# An antibody Fv against a ribbon-helix-helix antitoxin

## The starting interface

The starting design was an antibody Fv that lay across a largely helical face of its target, a ribbon-helix-helix domain protein from Peptoniphilaceae annotated as the antitoxin of a toxin-antitoxin system. All structures and changes in binding described here were computed, not measured.

Target sequence: MDKEKTIDIIAKDMSISKEDAQRMYENIGSFSDILKKAVVGYFNGERKNYSYKGVSIKDIMEKENASYLNAIFSMDLLMKNPEILQFYDKFTFKKDRVIGKND

Starting design: VH: EVQLVESGGGLVQPGGSLRLSCAASGFTVSDAFIHWVRQAPGKGLEWVASINTNKDLISYADSVKGRFTISADTSKNTAYLQMNSLRAEDTAVYYCARFRLERGSFGIRFLLRGFDYWGQGTLVTVSS VL: DIQMTQSPSSLSASVGDRVTITCRASQSIYNFLAWYQQKPGKAPKLLIYSASKLQSGVPSRFSGSRSGTDFTLTISSLQPEDFATYYCQQILQIPRTFGQGTKVEIK

A model of the two together, with the target as the first chain:
Amino acid sequence: MDKEKTIDIIAKDMSISKEDAQRMYENIGSFSDILKKAVVGYFNGERKNYSYKGVSIKDIMEKENASYLNAIFSMDLLMKNPEILQFYDKFTFKKDRVIGKND
Amino acid sequence: EVQLVESGGGLVQPGGSLRLSCAASGFTVSDAFIHWVRQAPGKGLEWVASINTNKDLISYADSVKGRFTISADTSKNTAYLQMNSLRAEDTAVYYCARFRLERGSFGIRFLLRGFDYWGQGTLVTVSS
Amino acid sequence: DIQMTQSPSSLSASVGDRVTITCRASQSIYNFLAWYQQKPGKAPKLLIYSASKLQSGVPSRFSGSRSGTDFTLTISSLQPEDFATYYCQQILQIPRTFGQGTKVEIK
């Protein structure tokens, strides 16, 4: 899929300007291998639920009311800023994390 | 009014230790990311360490890993930087600063606002 | 780690001059770039975040822009209180990295 069409899809999916979508497109090159696979899969019609430190793409979609594609970009930020995990520690992400549990 | 006040700086021999304090007011440290940023005399800014008061969210610059420990005491609304095995190159003004991370709008779900409040700094001199 | 290359290291200017400072990131950082002002003996002060958004209380003569990985701080008409050192910082990821600074001096 060519660059311009990819940028148009990003802009429409995220309801952002074409200029902002181009900035997001440029950052895909810095994604982890998992997130690059997620992007390729998205454009091939796939919606695989990749995870990082107990937070999945589906968790982000539900928590942030985000599209699958937007959740991929949000997960890139999470992977680069582990401090974002604080927003997810209060909710059940995966079976190995329990929301609201007190020791 | 948001304020950050560093204390604990001073003169120390190489290999010595110091503990810096960052007393916060006008916000709760548990709701924020507190960072230490240092500036050697006549030099630029270097990030040192960060803590969110969630104990799982601590990070260090490579230059200080294993020697410095960042911590916080929410009952005193204070963050700390324990500095051990000090070297001459650790000589700097040490600032604590609040990093703002908010939920964003359109496109990116998180707004990274940078260091919006800084303390006045405390000088650490490591010299024989 | 993301390296921030800032230029020039210093410049001399007169009150009323237009001043431009540039910063290049070693990789894409989206628009997550902050600019700080620091006066001698003082802590840095946040001027701009997200490459172009002014922090509250910052005069409109300050502006920021982005082209790819190149970022620019512009002071449209330099005032006496603007003589300071300016730093860029990538705010995308840890470790948080700064440019080496640009000292703006009176001519």

Binder residues carry the prefix H: or L: for the heavy or light chain, and target residues have no prefix. Numbering runs sequentially along each chain.

CDR-H3 placed H:F110 among E64, S74, L77, I84, F87 and Y88, with H:L101 also resting on I84 and F87. H:R103 and H:R109 both met the acidic E64. On the light-chain side, CDR-L1 lay along the helix bearing R23, M24, E26 and N27, while CDR-L3 reached K80, N81 and E83. At each step, a script edited the best design so far, termed the current lead, and the variant was compared with that lead.

## CDR-H3 and the flanking loops

The first step, H:R109E, decreased predicted affinity. The arginine had packed against E64 and A66 and hydrogen-bonded to the backbone of N65, whereas the glutamate variant could not be placed reliably on the target. Repulsion between the new carboxylate and E64 was a plausible cause. The starting design remained the lead.

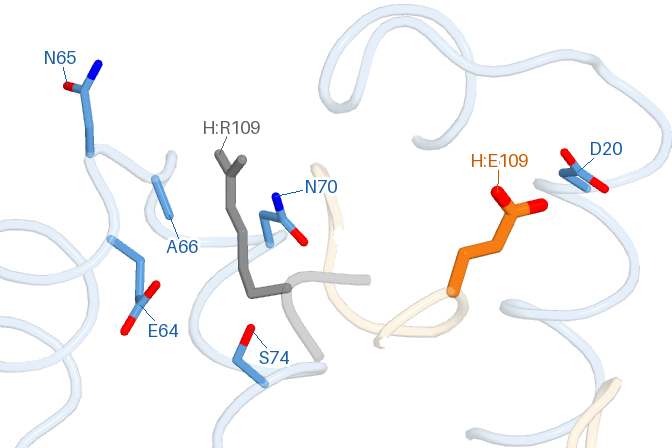
H:R109E laid onto the earlier design's pose, with the old side chain in gray, the new one in orange and target residues D20, E64, N65, A66, N70 and S74 in blue. Only one of the repeated predictions is pictured each time, with dashes for its possible hydrogen bonds; a bond that most other predictions lack is treated as absent in the text.

With L:A51T in CDR-L2, predicted affinity was essentially unchanged. Neither alanine nor threonine made a lasting contact with the target. Elsewhere, H:F33 and H:L57 gained packing on P82, while H:I108 left L77 and L:R66 lost its salt bridge to E26. These exchanges brought no net benefit, and the edit was not kept.

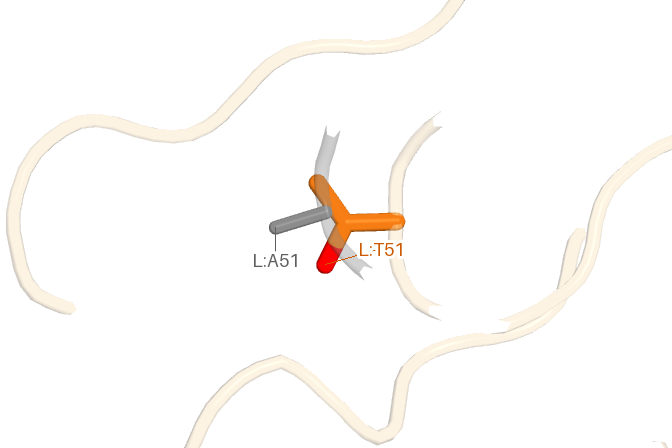
L:A51T, with no target residue near enough to be drawn.

Predicted affinity fell with L:S28M in CDR-L1. The serine had sat against E26 and N27 and formed a hydrogen bond with N27. Methionine is longer and has no hydroxyl, so it may have fitted this polar helix surface poorly, although its binding mode was too uncertain to confirm this.

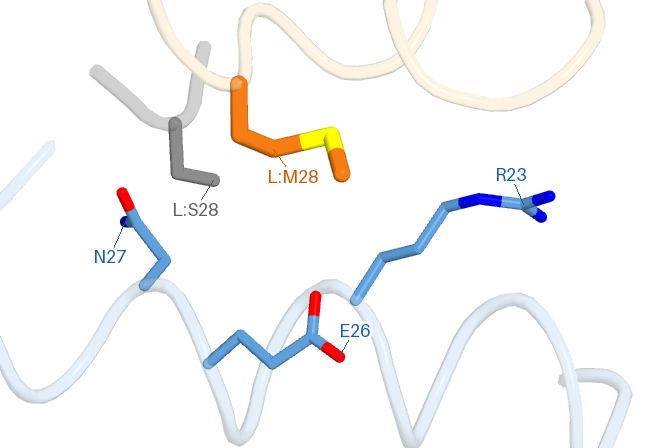
L:S28M beside target residues R23, E26 and N27.

The CDR-H3 edit H:F110P also lowered predicted affinity. The phenylalanine had occupied the patch lined by L77, I84, F87 and Y88, and no dependable pose emerged without it. Proline both removes the aromatic ring and restricts the backbone, and either effect could have been responsible.

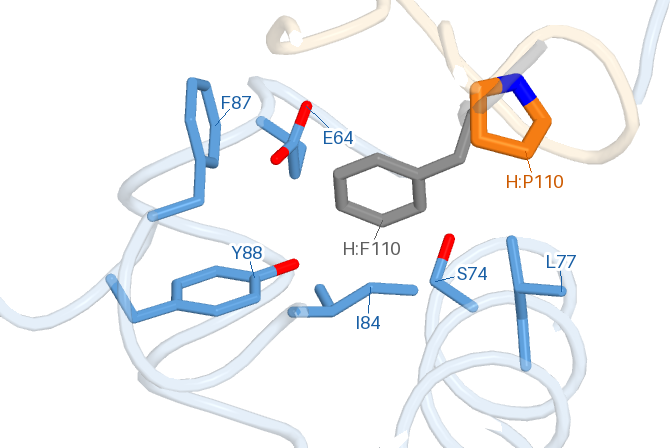
H:F110P among target residues E64, S74, L77, I84, F87 and Y88.

The next step combined H:I108V, H:R109I and L:S28N, and predicted affinity decreased. In the lead, H:I108 had touched M24 and L77, H:R109 had bonded to the N65 backbone, and L:S28 had bonded to N27. The variant's placement was unresolved, so the loss could not be traced to any one edit or contact.

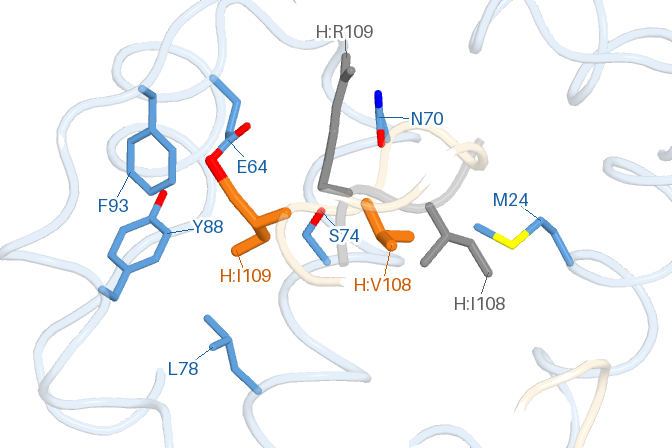
H:R109I and H:I108V, with target residues including M24, E64, N70 and S74.

H:F110L produced a decrease in predicted affinity and left the complex poorly defined. Leucine is hydrophobic and lacks the backbone restrictions of proline, yet it did not substitute for phenylalanine. Together, the two replacements suggested that this patch needed the breadth of an aromatic ring to reach L77, I84, F87 and Y88 at once.

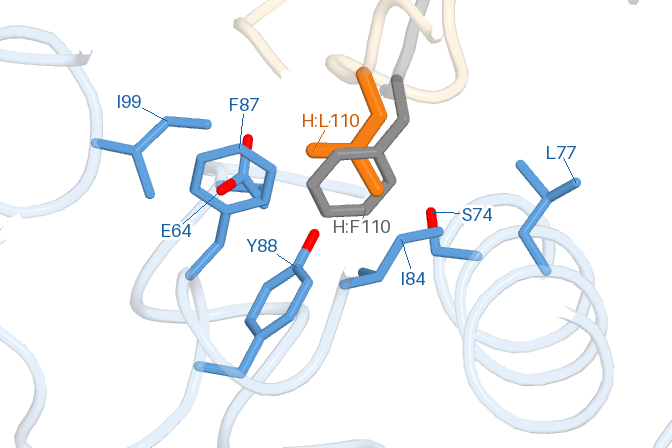
H:F110L, with target residues including L77, I84, F87 and Y88.

In CDR-H2, H:S50T left predicted affinity about where it had been. The serine had only grazed E83, and the threonine held no consistent contact. The pose shifted, bringing H:L57 onto P82 and giving L:Y30 a further hydrogen bond to N27, while the salt bridge from L:R66 to E26 disappeared. The position appeared peripheral, and serine was retained.

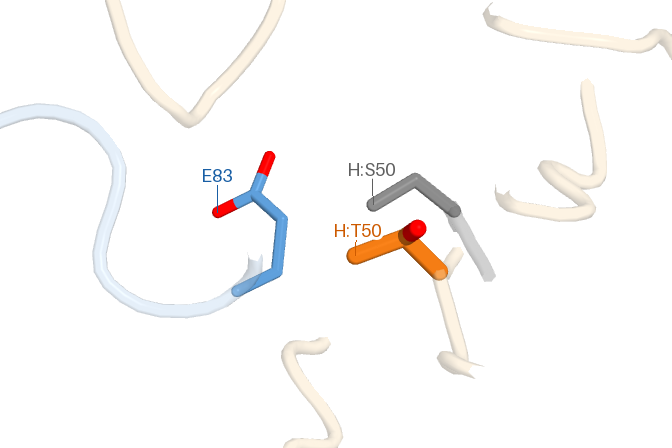
H:S50T near target residue E83.

When H:L101Q was introduced in CDR-H3, predicted affinity dropped. The leucine had covered I84 and F87, part of the same nonpolar surface used by H:F110. No trustworthy pose was obtained for the variant, but an amide there would probably have given up water contacts without finding a hydrogen-bonding partner.

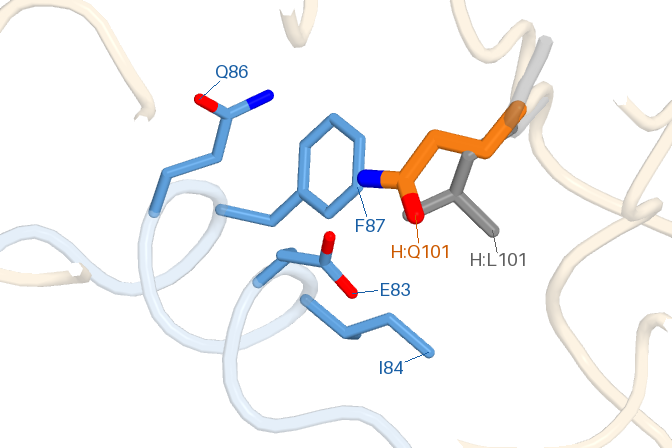
H:L101Q beside target residues E83, I84, Q86 and F87.

Further along that loop, H:G107L decreased predicted affinity. The glycine had lightly brushed M14, I16, M24 and N70, and the leucine variant could not be positioned with confidence. Nearby hydrophobic residues were thus no guarantee that a hydrophobic side chain would help. Leucine may have projected too far or altered the shape of the loop. The starting design was still the current lead.

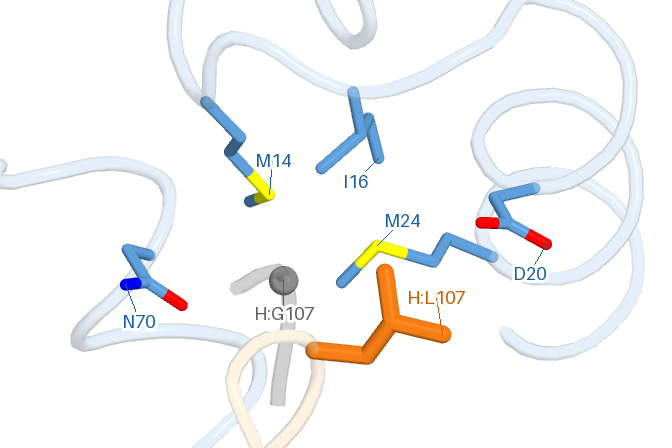
H:G107L among target residues M14, I16, D20, M24 and N70.

## The light chain and the surface around N81

The CDR-L3 edit L:I91L increased predicted affinity by a large margin and became part of the current lead. The isoleucine had made no stable contact, and the leucine only just reached N81, so direct contact did not explain the size of the gain. The pose shifted, however: H:K55 came to rest against D89 and K90, and H:L112 against N81, while L:R66 lost its salt bridge to E26 and L:L92 its packing on K80. Moving the side-chain branch away from the backbone may have let the neighbouring loops settle differently on the target.

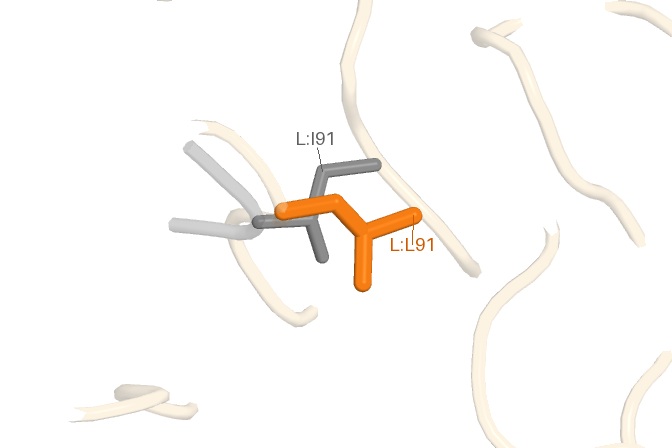
L:I91L, with no target residue within drawing distance.

Applied together to this lead, H:F106T, H:L112Q and L:S28D caused a large decrease in predicted affinity and were discarded. Neither H:F106 nor its replacement had a steady target partner. H:Q112 exchanged the leucine's packing on N81 for a hydrogen bond, and L:D28 leaned on R23 where serine had skimmed R23, E26 and N27. The pose moved again, undoing the H:K55 contacts with D89 and K90 and the bond from H:R109 to the N65 backbone. Loss of nonpolar packing at N81 and a new negative charge near E26 were both possible causes, but the step did not separate them.

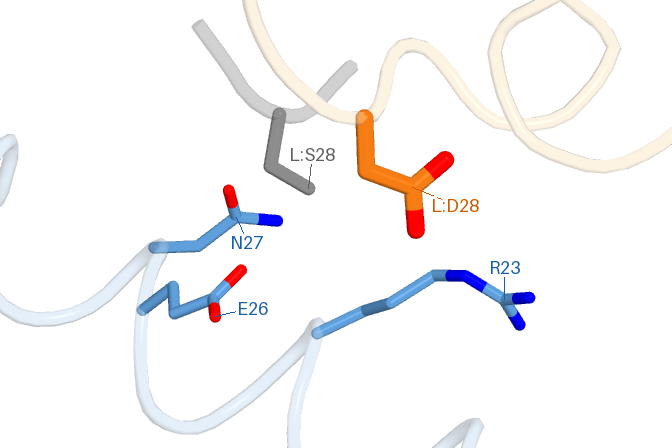
L:S28D beside target residues R23, E26 and N27.

Predicted affinity rose with L:L92Y, which was carried forward. In the lead, this CDR-L3 leucine had contributed only a hydrogen bond from its backbone to N81. Tyrosine preserved that bond, packed against L77 and K80, and added hydrogen bonds to N27, D76 and K80. Elsewhere, the L:S28 backbone bonded to N27, and H:K55 released K90. Tyrosine seemed well matched to this mixed surface, since its ring could cover the aliphatic parts of L77 and K80 while its hydroxyl reached the polar groups around them.

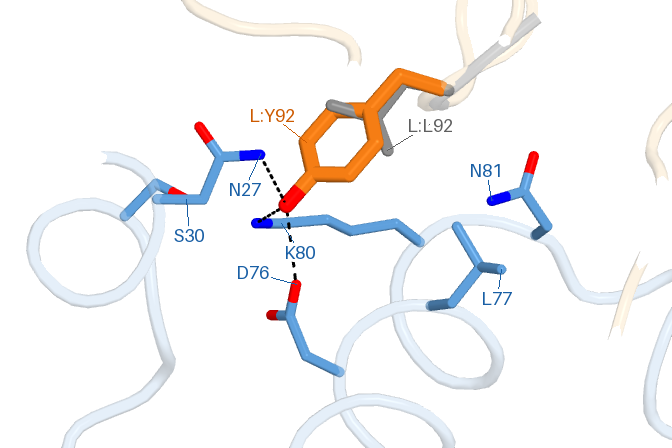
L:L92Y among target residues N27, S30, D76, L77, K80 and N81.

## Side chains and backbones in CDR-H3 and CDR-L3

H:R109P made no appreciable difference to predicted affinity and was not adopted. The arginine had packed on E64 and bonded to the backbones of E64 and N65. Proline gave up those bonds but lay against E64 and S74, and L:Y30 lost a hydrogen bond to N27. At least in this lead, neither the positive charge nor the hydrogen bonds of H:R109 appeared essential. The earlier result with glutamate was therefore more readily explained by the added negative charge than by the missing arginine.

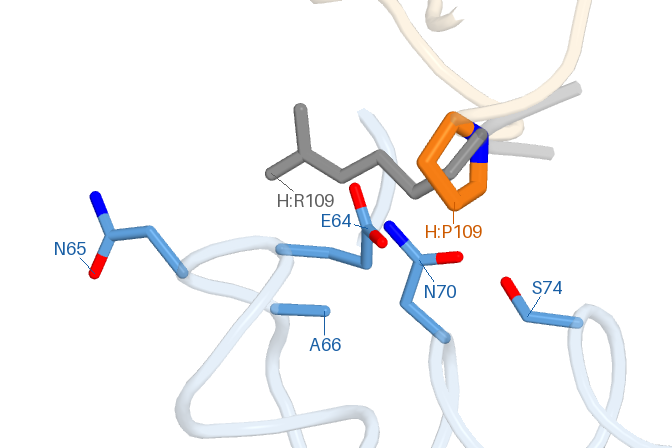
H:R109P near target residues E64, N65, A66, N70 and S74.

A decrease in predicted affinity followed H:F110Y, so the lead kept its phenylalanine. Tyrosine maintained packing on L77, I84 and F87, but met E64 and Y88 through hydrogen bonds where phenylalanine had packed against them. The new bonds may not have repaid the cost of desolvating the hydroxyl and making room for it.

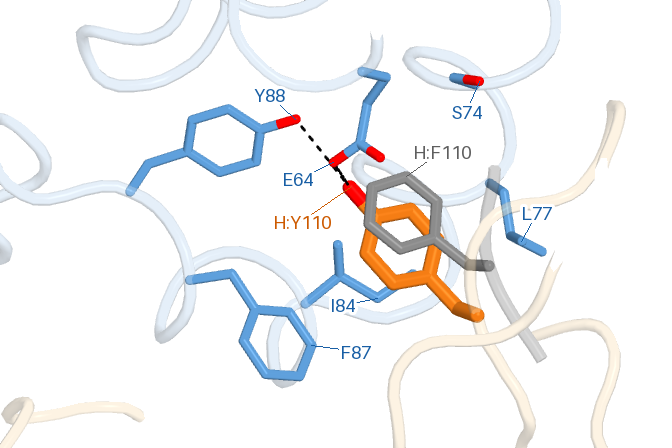
H:F110Y among target residues E64, S74, L77, I84, F87 and Y88.

Predicted affinity held level with L:I94L in CDR-L3, and the lead was unchanged. Both isomers rested on P82 and made the same backbone-to-backbone hydrogen bond with K80. Because that bond does not involve the side chain, either aliphatic residue could apparently serve.

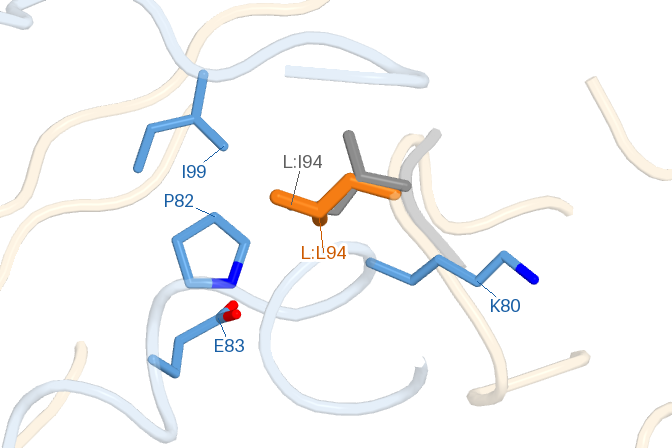
L:I94L, with target residues including K80, P82 and E83.

The combination of H:G107P, H:F110Y and L:F32L increased predicted affinity, and all three edits entered the lead. H:P107 kept the backbone hydrogen bond to N70 that glycine had by then acquired, and added packing on M14 and I16. H:Y110 bonded to Y88 while packing on E64, S74, L77, I84 and F87, and L:L32 touched L77 as phenylalanine had. Nearby, H:F106 settled onto M14 and N70 and H:R109 bonded to N70, although H:I108 lost M24.

Since H:F110Y alone had been unfavorable, the gain presumably depended on one or both of its companions. A compact proline might have stabilized a useful loop shape where leucine could not, allowing the tyrosine to sit differently. Neither H:G107P nor L:F32L was tested alone, however, so neither could be credited individually.

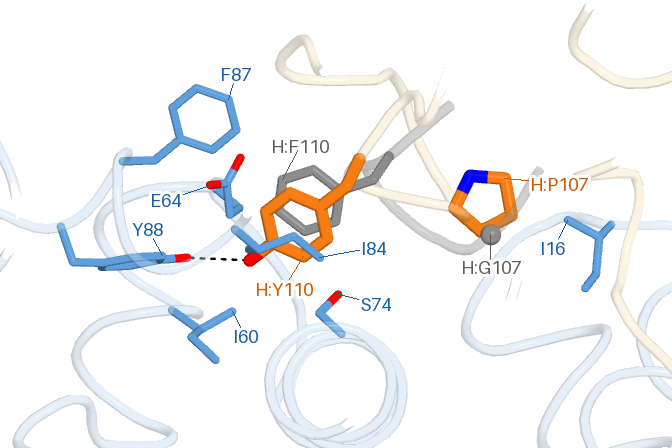
H:F110Y and H:G107P, with target residues including I16, E64, S74, I84, F87 and Y88.

With H:T53L, H:R103S and L:Q27T made together, predicted affinity declined, and the edits were dropped. H:R103 had formed a salt bridge with E64, bonded to the K63 backbone and packed on K63 and F87, whereas serine kept only a faint contact with F87. Neither H:T53 nor its replacement engaged the target steadily, and L:Q27 and its replacement were both marginal. As the pose shifted, H:R109 lost its bond to the N65 backbone and H:Y110 came away from S74 and L77. Removal of the arginine was the likeliest cause, though it was not isolated.

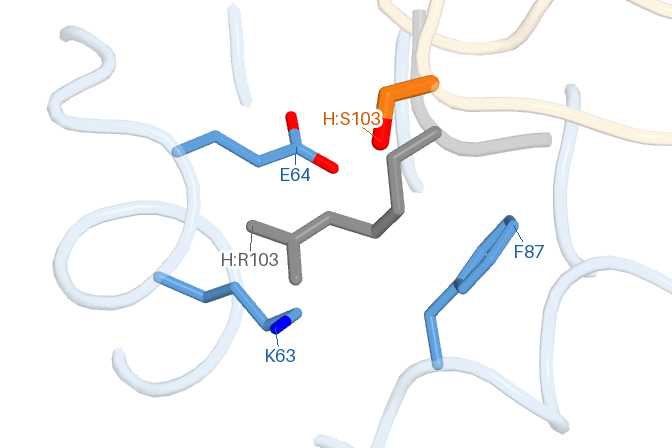
H:R103S beside target residues K63, E64 and F87.

## The interface as a whole

The best design carried L:I91L, L:L92Y, H:G107P, H:F110Y and L:F32L. Its predicted affinity was far higher than that of the starting design, and its interface was modelled with confidence.

Final design: VH: EVQLVESGGGLVQPGGSLRLSCAASGFTVSDAFIHWVRQAPGKGLEWVASINTNKDLISYADSVKGRFTISADTSKNTAYLQMNSLRAEDTAVYYCARFRLERGSFPIRYLLRGFDYWGQGTLVTVSS VL: DIQMTQSPSSLSASVGDRVTITCRASQSIYNLLAWYQQKPGKAPKLLIYSASKLQSGVPSRFSGSRSGTDFTLTISSLQPEDFATYYCQQLYQIPRTFGQGTKVEIK

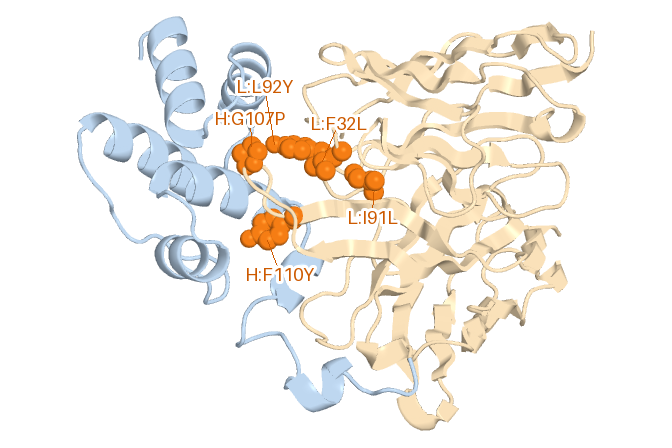
The whole final complex, with the target in pale blue, the binder in pale orange and the side chains that differ from the start as orange spheres.

The predictions favored a binder that covered the target's L77, I84, F87 and Y88 patch with an aromatic ring at H:110, supported by a nonpolar leucine at H:101. Phenylalanine was preferred in the direct comparison, and tyrosine was favored only in the company of H:P107 and L:L32. At the edges of this patch, the preferred design paired H:R103 with E64 and set the compact H:P107 against M14 and I16, although the evidence for both came from combined edits.

On the light-chain side, the clearest predicted preferences were leucine at L:91, which seemed to act through the overall pose, and tyrosine at L:92, which combined packing on L77 and K80 with hydrogen bonds to N27, D76 and K80. L:Y30 against the R23 to N27 helix and the salt bridge from L:R96 to E83 were present in both the starting and final designs, but were never varied.

The predictions argued against proline or leucine at H:110, a polar amide at H:101, leucine at H:107, a negative charge at H:109 beside E64, and methionine in place of the small, polar L:S28. Conservative edits at H:50, L:51 and L:94 were tolerated, as was proline at H:109, but offered no predicted gain.